# Fitting a nanobody to a charged loop and its neighboring strands

A surface that mixes charges with very small side chains asks two things of a binder: place polar partners precisely, and cover flat ground closely. This site on UPF0235 protein EPN97_10845, from Alphaproteobacteria, posed both problems. A loop carrying arginine, histidine and aspartate adjoined strands with glycine, alanine and lysine, and a helix contributed a glutamate.

Target sequence: MPFKIHKQGVTVNVRLTPGARHDGIAGVVDAGDGKKALKISVRSPPEDGKANKELLALLAQEWGLPKSAFSLLSGDTNRQKVVLVAGDGQALFAQLAAWSASLD

Starting nanobody: QVKLEESGGGLVQAGGSLRLSCAASGSNLSRYVIGWFRQAPGKEREFVADISWRSGTTYYADSVKGRFTIYRDNYKNTVYLQMNSLKPEDTAVYYCNALDFLTDEQYWGQGTQVTVSS

Structure prediction before any mutation:
């Protein structure tokens, strides 16, 4: 799974494609070393944090969570990113795991 | 491995309306963007409009904004293009296109002719 329980909530591994024709969530992909990532496309260019801002907004909207719960733990300038979703880690993990099953 | 089947093309007078349909089958659509491109004789194929199946978010070419509306019907796995205020410049073969967000592959229908007479 691209999700891990964290003491502050859940982390999400993301592979971001900036500058795409259309925004959207593609699904779960291999991220190397047996790890999984959520592949996501955004229309915004990568420069000036624009793609990062669009990424967080897209996830917040998709999961019905407040935008303020989302932050980047790593990958500010890298297409491979780790996003923190703040909240109850076990409850969020269960929510996101169930949601990811709908992607298949 | 999505299959696309277009319908609804035809001959219409300028100022008139048509609705194109694109029936999609053979895959879970939730990871696809489905839309329309068009090609007039002697011209390159150009983007018209698309819609993300999961989010419902739409985008339009500037040349069709305000005249064309794209929408989906989840029960019929069908994307519609409502074309209003048609102009002779809209005459083209219209192709349904599906973009797979996972693989970045594109799939095309066989096209449907739209002819707008003056």
């Amino acid at each position: 799974m691209p999700f891990k329980i964290h003491k502050q909530g859940v982390t999400v591994n993301v592979r971001l494609t900036p500058g795409a024709r259309h925004d959207g969530i593609a699904g779960v992909v291999d991220a190397g070393d047996g790890k999984k990532a959520l592949k996501i496309s955004v229309r915004s260019p990568p420069e000036d944090g624009k793609a990062n801002k669009e990424l967080l907004a897209l996830l917040a909207q998709e999961w019905g969570l407040p935008k303020s719960a989302f932050s980047l733990l790593s990958g500010d300038t890298n297409r491979q990113k780790v996003v923190l979703v703040a909240g109850d880690g076990q409850a969020l993990f269960a929510q996101l795991a169930a949601w990811s099953a709908s992607l298949d | 491995q999505v299959k696309l089947e277009e319908s609804g093309g035809g001959l219409v007078q300028a100022g008139g309306s048509l609705r194109l349909s694109c029936a999609a089958s053979g895959s879970n659509l939730s990871r696809y963007v489905i839309g329309w491109f068009r090609q007039a004789p002697g011209k390159e194929r150009e983007f018209v409009a698309d819609i993300s199946w999961r989010s419902g978010t739409t985008y339009y070419a500037d040349s069709v904004k305000g005249r064309f509306t794209i929408y989906r019907d989840n029960y019929k796995n069908t994307v519609y293009l409502q074309m209003n205020s048609l102009k002779p410049e809209d005459t083209a073969v219209y192709y349904c296109n599906a973009l797979d967000f996972l693989t970045d592959e594109q799939y095309w229908g066989q096209g449907t002719q739209v002819t707008v007479s003056s």

All structures and binding effects here were computed, and only experiments could confirm them. Each mutant was built from the working design, the best so far, and compared with it. Substitutions always refer to the nanobody, and numbering runs sequentially along each chain rather than by an antibody scheme.

## 1. D50V and R54N

In CDR2, Asp50 formed a salt bridge with the target's Arg21 and rested against its His22, while Arg54 paired with the target's Glu62 and touched its Leu103. Predicted binding was much weaker, and no reliable complex emerged. Both replacements were neutral, so lost charge pairing was a plausible cause.

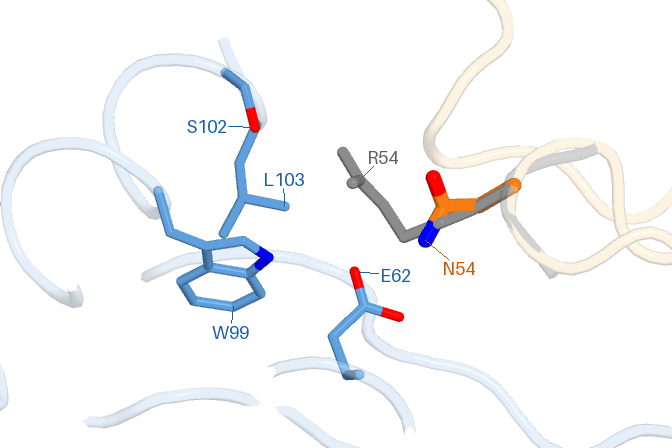
R54N, overlaid on the earlier pose near target Glu62 and Leu103, with the old side chain gray, the new one orange and target residues blue. In every panel, a dashed line is a polar contact in that particular model; the text counts only contacts that most of the models share.

## 2. F101M

Phe101 in CDR3 lay across the target's His22, Asp23, Gly24 and Ala26, its backbone hydrogen-bonded to Lys39. The substitution was computed to be favorable, and this mutant became the working design. Met101 kept that bond but packed only on Gly24 and Ala26. A flexible chain may have suited this shallow patch better than a rigid ring.

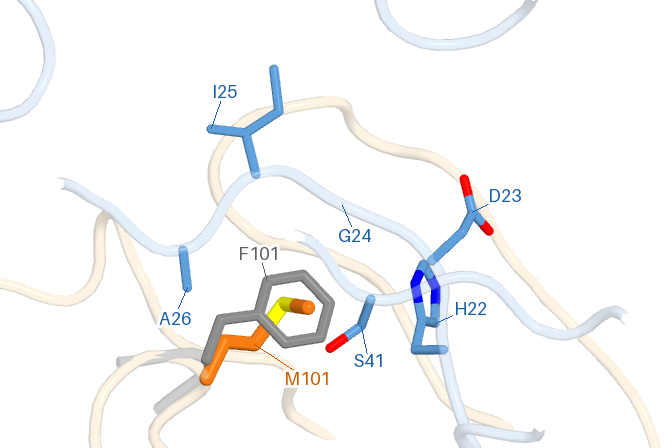
F101M beside target His22, Asp23, Gly24 and Ala26.

## 3. D50S and D104A

Asp50 paired with the target's Arg21, and Asp104 in CDR3 with its Lys39. Replacing them made predicted binding far weaker, leaving the pose uncertain. Neither serine nor alanine can balance a positive charge, though either loss might have dominated.

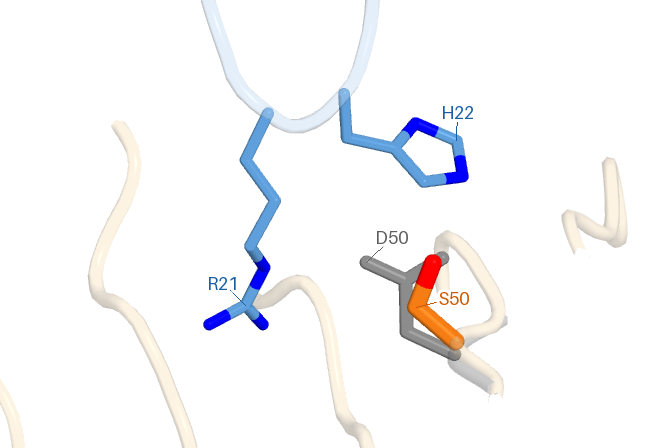
D50S, overlaid on the earlier pose beside target Arg21 and His22.

## 4. T57S

Thr57 in CDR2 packed against the target's His22 and made a backbone hydrogen bond to it. Predicted binding was essentially unchanged, so threonine stayed. Serine kept the bond without the packing, suggesting that the extra methyl group contributed little.

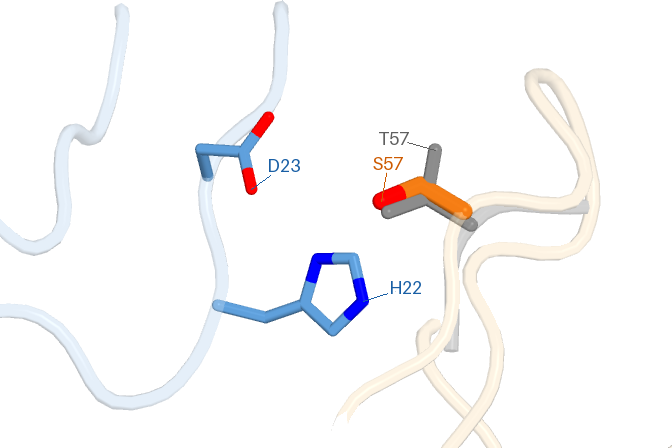
T57S near target His22 and Asp23.

## 5. T58F and N97D

Thr58 in CDR2 only grazed the target's His22, while Asn97 in CDR3 hydrogen-bonded to its Arg21. The pair was computed to be neutral and was not kept. Phe58 remained peripheral, and Asp97 formed a salt bridge with Arg21. That arginine gained packing from the binder's Asp50 but lost it from Leu99, perhaps an even trade.

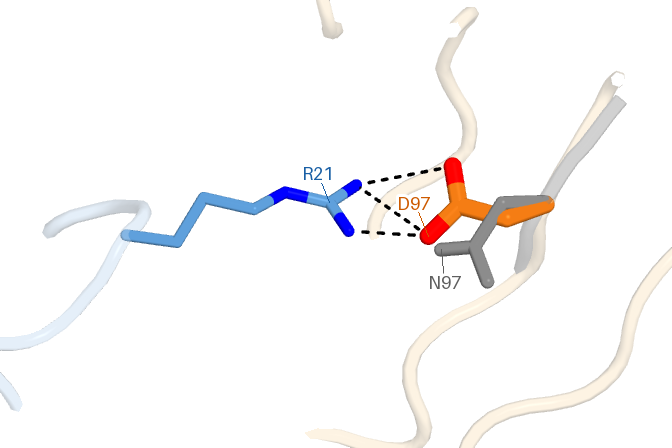
N97D next to target Arg21.

## 6. R54N, N97S and D104Y

Arg54, Asn97 and Asp104 made polar contacts with the target's Glu62, Arg21 and Lys39, respectively. Together the substitutions were computed to be highly unfavorable. No dependable pose remained, possibly because charges were removed from both CDR2 and CDR3.

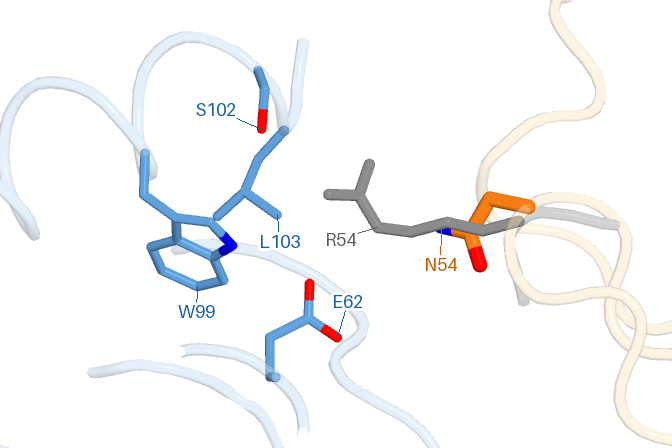
R54N, overlaid on the earlier pose near target Glu62, Trp99, Ser102 and Leu103.

## 7. L102M, D104E and Q106D

Within CDR3, Leu102 covered the target's Ala26 and Gly27 and made a backbone hydrogen bond to its Lys39. Asp104 paired with that lysine, and Gln106 brushed the target's Arg21. Predicted binding hardly moved, and the working design stood.

Met102 extended to the target's Val29, Glu104 kept the lysine pairing, and Asp106 formed a salt bridge with Arg21. However, Asp50 lost its own bridge to Arg21, and binder residues 101 and 102 lost their backbone bonds to Lys39. Gains and losses may have canceled.

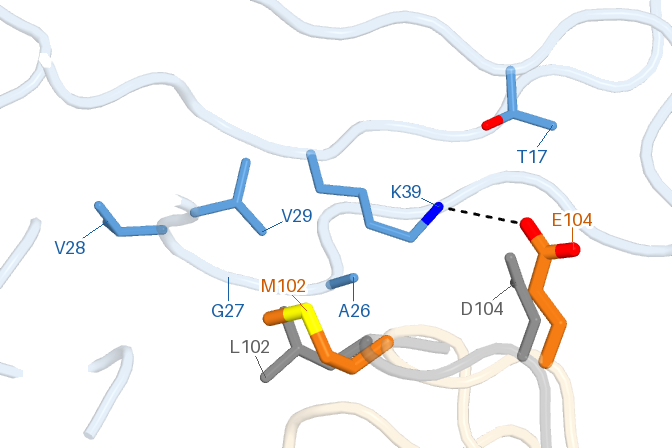
L102M and D104E near target Ala26, Gly27, Val29 and Lys39.

## 8. S52L, S55T and L102M

In CDR2, Ser52 skimmed the target's His22 and Ser55 had no lasting contact. Leu102 lay on the target's Ala26 and Gly27, its backbone bonded to Lys39. Predicted binding was stronger, and all three substitutions were carried forward.

Leu52 packed on His22, Thr55 lightly touched the target's Glu62, and Met102 reached Val29 while giving up the backbone bond. Arg54 also settled against the target's Leu103. Added nonpolar contact probably helped, but no single substitution could be credited.

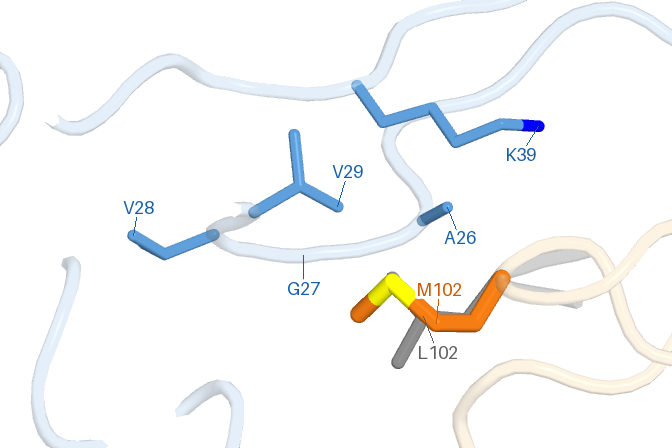
L102M over target Ala26, Gly27 and Val29, near Lys39.

## 9. V33W, D50N and Y59W

Val33 in CDR1, along with Asp50 and Tyr59 in CDR2, surrounded the target's His22. Asp50 also paired with its Arg21, while Tyr59 packed on its Asp23 and Arg43 and hydrogen-bonded to the aspartate. This mutant had much weaker predicted binding and no trustworthy pose. The tryptophans may have crowded the loop, and asparagine lacked the charge to match Arg21.

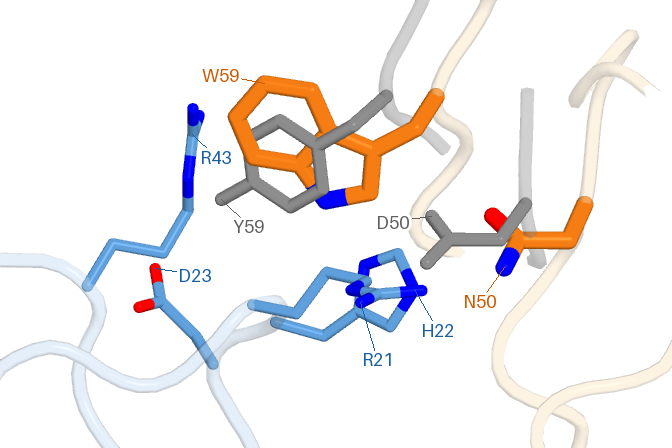
Y59W and D50N around target Arg21, His22, Asp23 and Arg43.

## 10. Y59D, L99Q and M101D

Tyr59 contacted the target's His22, Asp23 and Arg43, Leu99 in CDR3 leaned on its Arg21, and Met101 covered its Gly24 and Ala26. The combination was computed to be very unfavorable, with no convincing placement. Polar replacements likely sacrificed packing, and the new acids may have been repelled by Asp23.

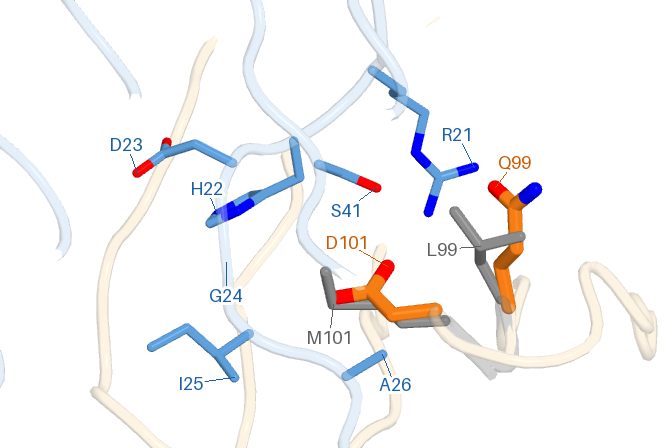
M101D and L99Q, overlaid on the earlier pose along target Arg21 to Ala26.

## 11. T57S, D104E and Q106D

Thr57 sat against the target's His22, Asp104 paired with its Lys39, and Gln106 had only a glancing contact with its Arg21. Predicted binding stayed about level, and none was adopted. Ser57 retained the backbone bond to His22, while Glu104 paired with and packed on Lys39 and hydrogen-bonded to the target's Thr17. Asp106 remained marginal, and Met101 lost its backbone bond to Lys39, possibly offsetting any gain.

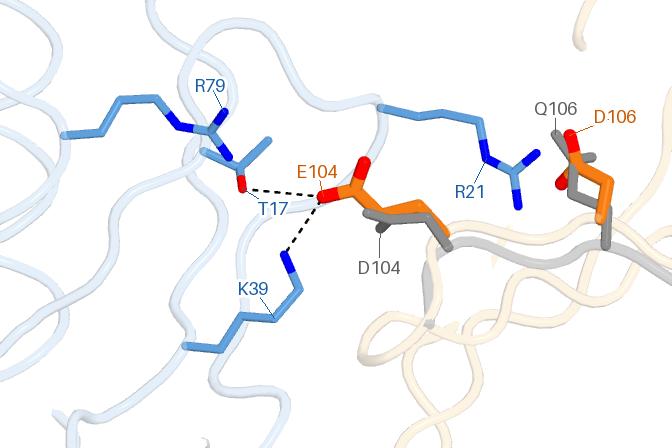
D104E and Q106D near target Thr17, Arg21, Lys39 and Arg79.

## 12. R31L, T55H and M101I

Arg31 in CDR1 and Thr55 lightly touched the target's Ala26 and Glu62, respectively, and Met101 packed on its Gly24 and Ala26. Predicted binding became far weaker.

Leu31 and His55 made no stable contacts, and Ile101 kept Ala26 and the backbone bond to Lys39 but lost Gly24. Arg54 left the target's Glu62 and Leu103 for the backbone of Ile25 and Ala26, while Thr57 lost its bond to His22. This rearrangement of CDR2 may have been costly, though its trigger was unclear.

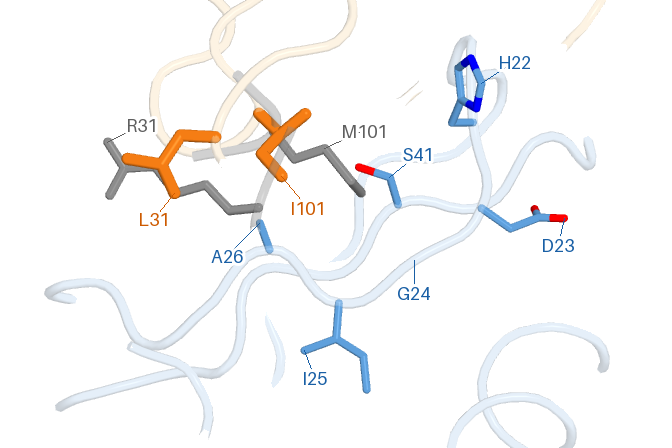
M101I and R31L near target His22, Gly24 and Ala26.

## 13. R54S

Arg54 formed a salt bridge with the target's Glu62 and packed on its Leu103. This lone substitution was computed to be strongly unfavorable. Ser54 made no sustained contact, and a new backbone hydrogen bond between Val33 and the target's Arg21 did not compensate. Arginine's reach and charge both seemed useful, consistent with the earlier mutants containing R54N.

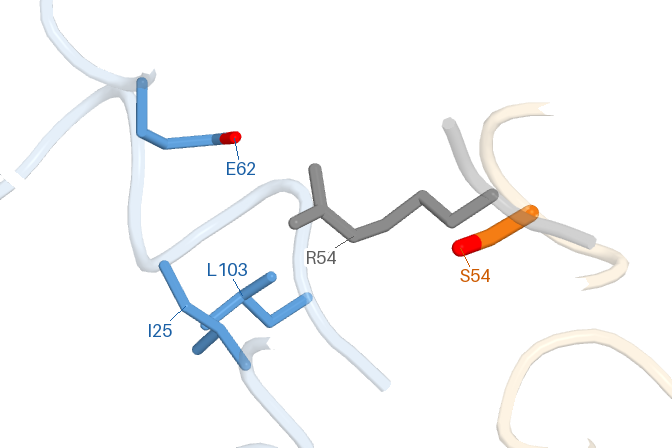
R54S near target Ile25, Glu62 and Leu103.

## 14. L52Q, T55N and D104W

Leu52 rested on the target's His22, Thr55 grazed its Glu62, and Asp104 paired with its Lys39. The result was much weaker predicted binding, without a credible pose. Lost nonpolar packing or an uncharged bulky ring beside the lysine could each have contributed.

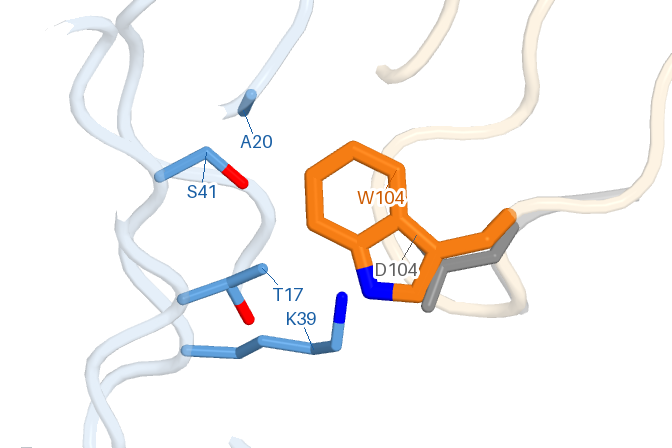
D104W, overlaid on the earlier pose near target Thr17, Lys39 and Ser41.

## 15. N97D

Asn97 hydrogen-bonded to the target's Arg21. Tested alone, the substitution left predicted binding about the same, and asparagine was retained. Asp97 again made a salt bridge, as packing on Arg21 shifted from Leu99 to Asp50. An arginine already paired with one acid perhaps gained little from another.

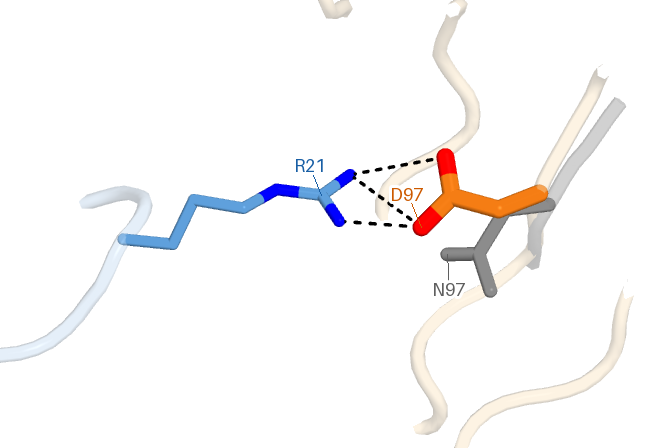
N97D facing target Arg21.

## 16. T57S and D104E

Thr57 packed on the target's His22 and bonded to it through the backbone, while Asp104 paired with its Lys39. This pair gave stronger predicted binding and entered the working design.

Ser57 and Asp50 each gained a hydrogen bond to His22. Glu104 kept the salt bridge, although Met101 lost its backbone bond to Lys39. Better hydrogen bonding around the histidine may have helped, but T57S alone had been neutral in an earlier design. Mutant 11 differed only by Q106D, which apparently canceled the benefit.

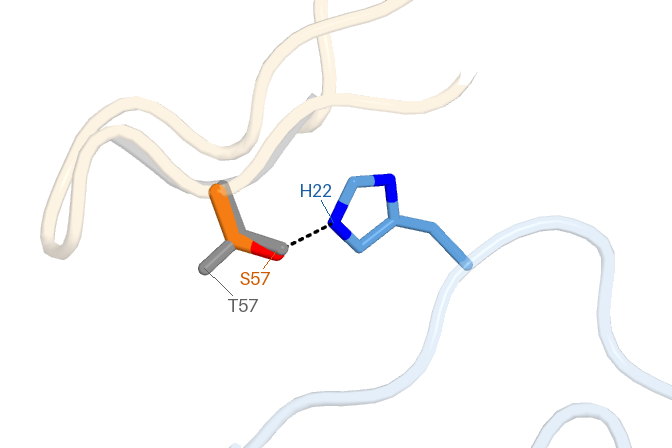
T57S beside target His22.

## 17. R31V, V33L and Q106V

Val33 packed on the target's His22, while Arg31 and Gln106 just brushed its Ala26 and Arg21, respectively. The set was computed to be highly unfavorable and was dropped.

Val31 stayed marginal and Val106 made no lasting contact. Leu33 touched both Arg21 and His22, but framework Phe47 lost its packing on Arg21, and Asp50 lost its packing and hydrogen bond with His22. The larger leucine may have disturbed this cluster, although it was not tested alone.

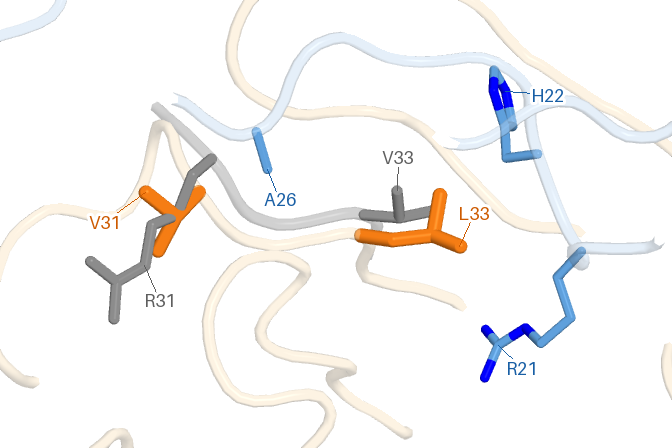
V33L and R31V near target Arg21, His22 and Ala26.

## What this target wants

Mutant 16 was the best design overall, combining S52L, S55T, T57S, F101M, L102M and D104E. Its modeled interface was confident, and its predicted binding was much stronger than the starting nanobody's.

Final nanobody: QVKLEESGGGLVQAGGSLRLSCAASGSNLSRYVIGWFRQAPGKEREFVADILWRTGSTYYADSVKGRFTIYRDNYKNTVYLQMNSLKPEDTAVYYCNALDMMTEEQYWGQGTQVTVSS

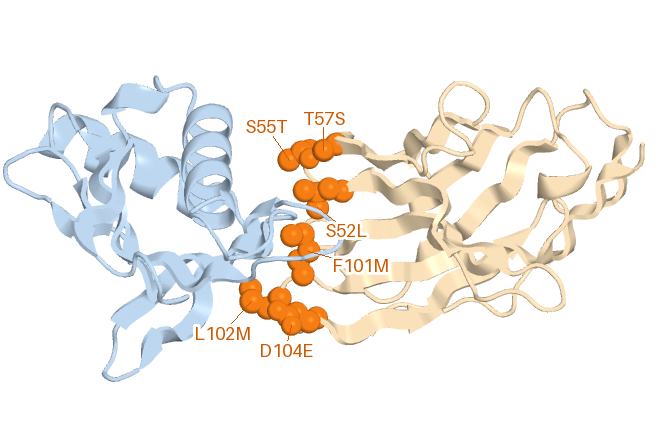
The final complex, with the target pale blue, the binder pale orange and side chains that differ from the start as orange spheres.

The predictions favored a close fit around the target's loop. Its Arg21 was met by the binder's acidic Asp50, polar Asn97 and nonpolar Phe37, Phe47 and Leu99. Its His22 took packing from Val33, Leu52 and Tyr59, and hydrogen bonds from Asp50 and Ser57. Tyr59 also hydrogen-bonded to the target's Asp23.

Beyond the loop, the predictions favored flexible methionines at binder positions 101 and 102 over the target's Gly24, Ala26, Gly27 and Val29. They also favored a long, positive Arg54 facing the target's Glu62, and an acid at binder position 104 facing its Lys39.

The clearest change to avoid was replacing Arg54 with a short, neutral residue. Neutralizing binder positions 50 or 104, enlarging position 33, or making packing residues polar also accompanied much weaker predicted binding, though only in combinations. Extra acids near the target's Arg21 brought no predicted gain.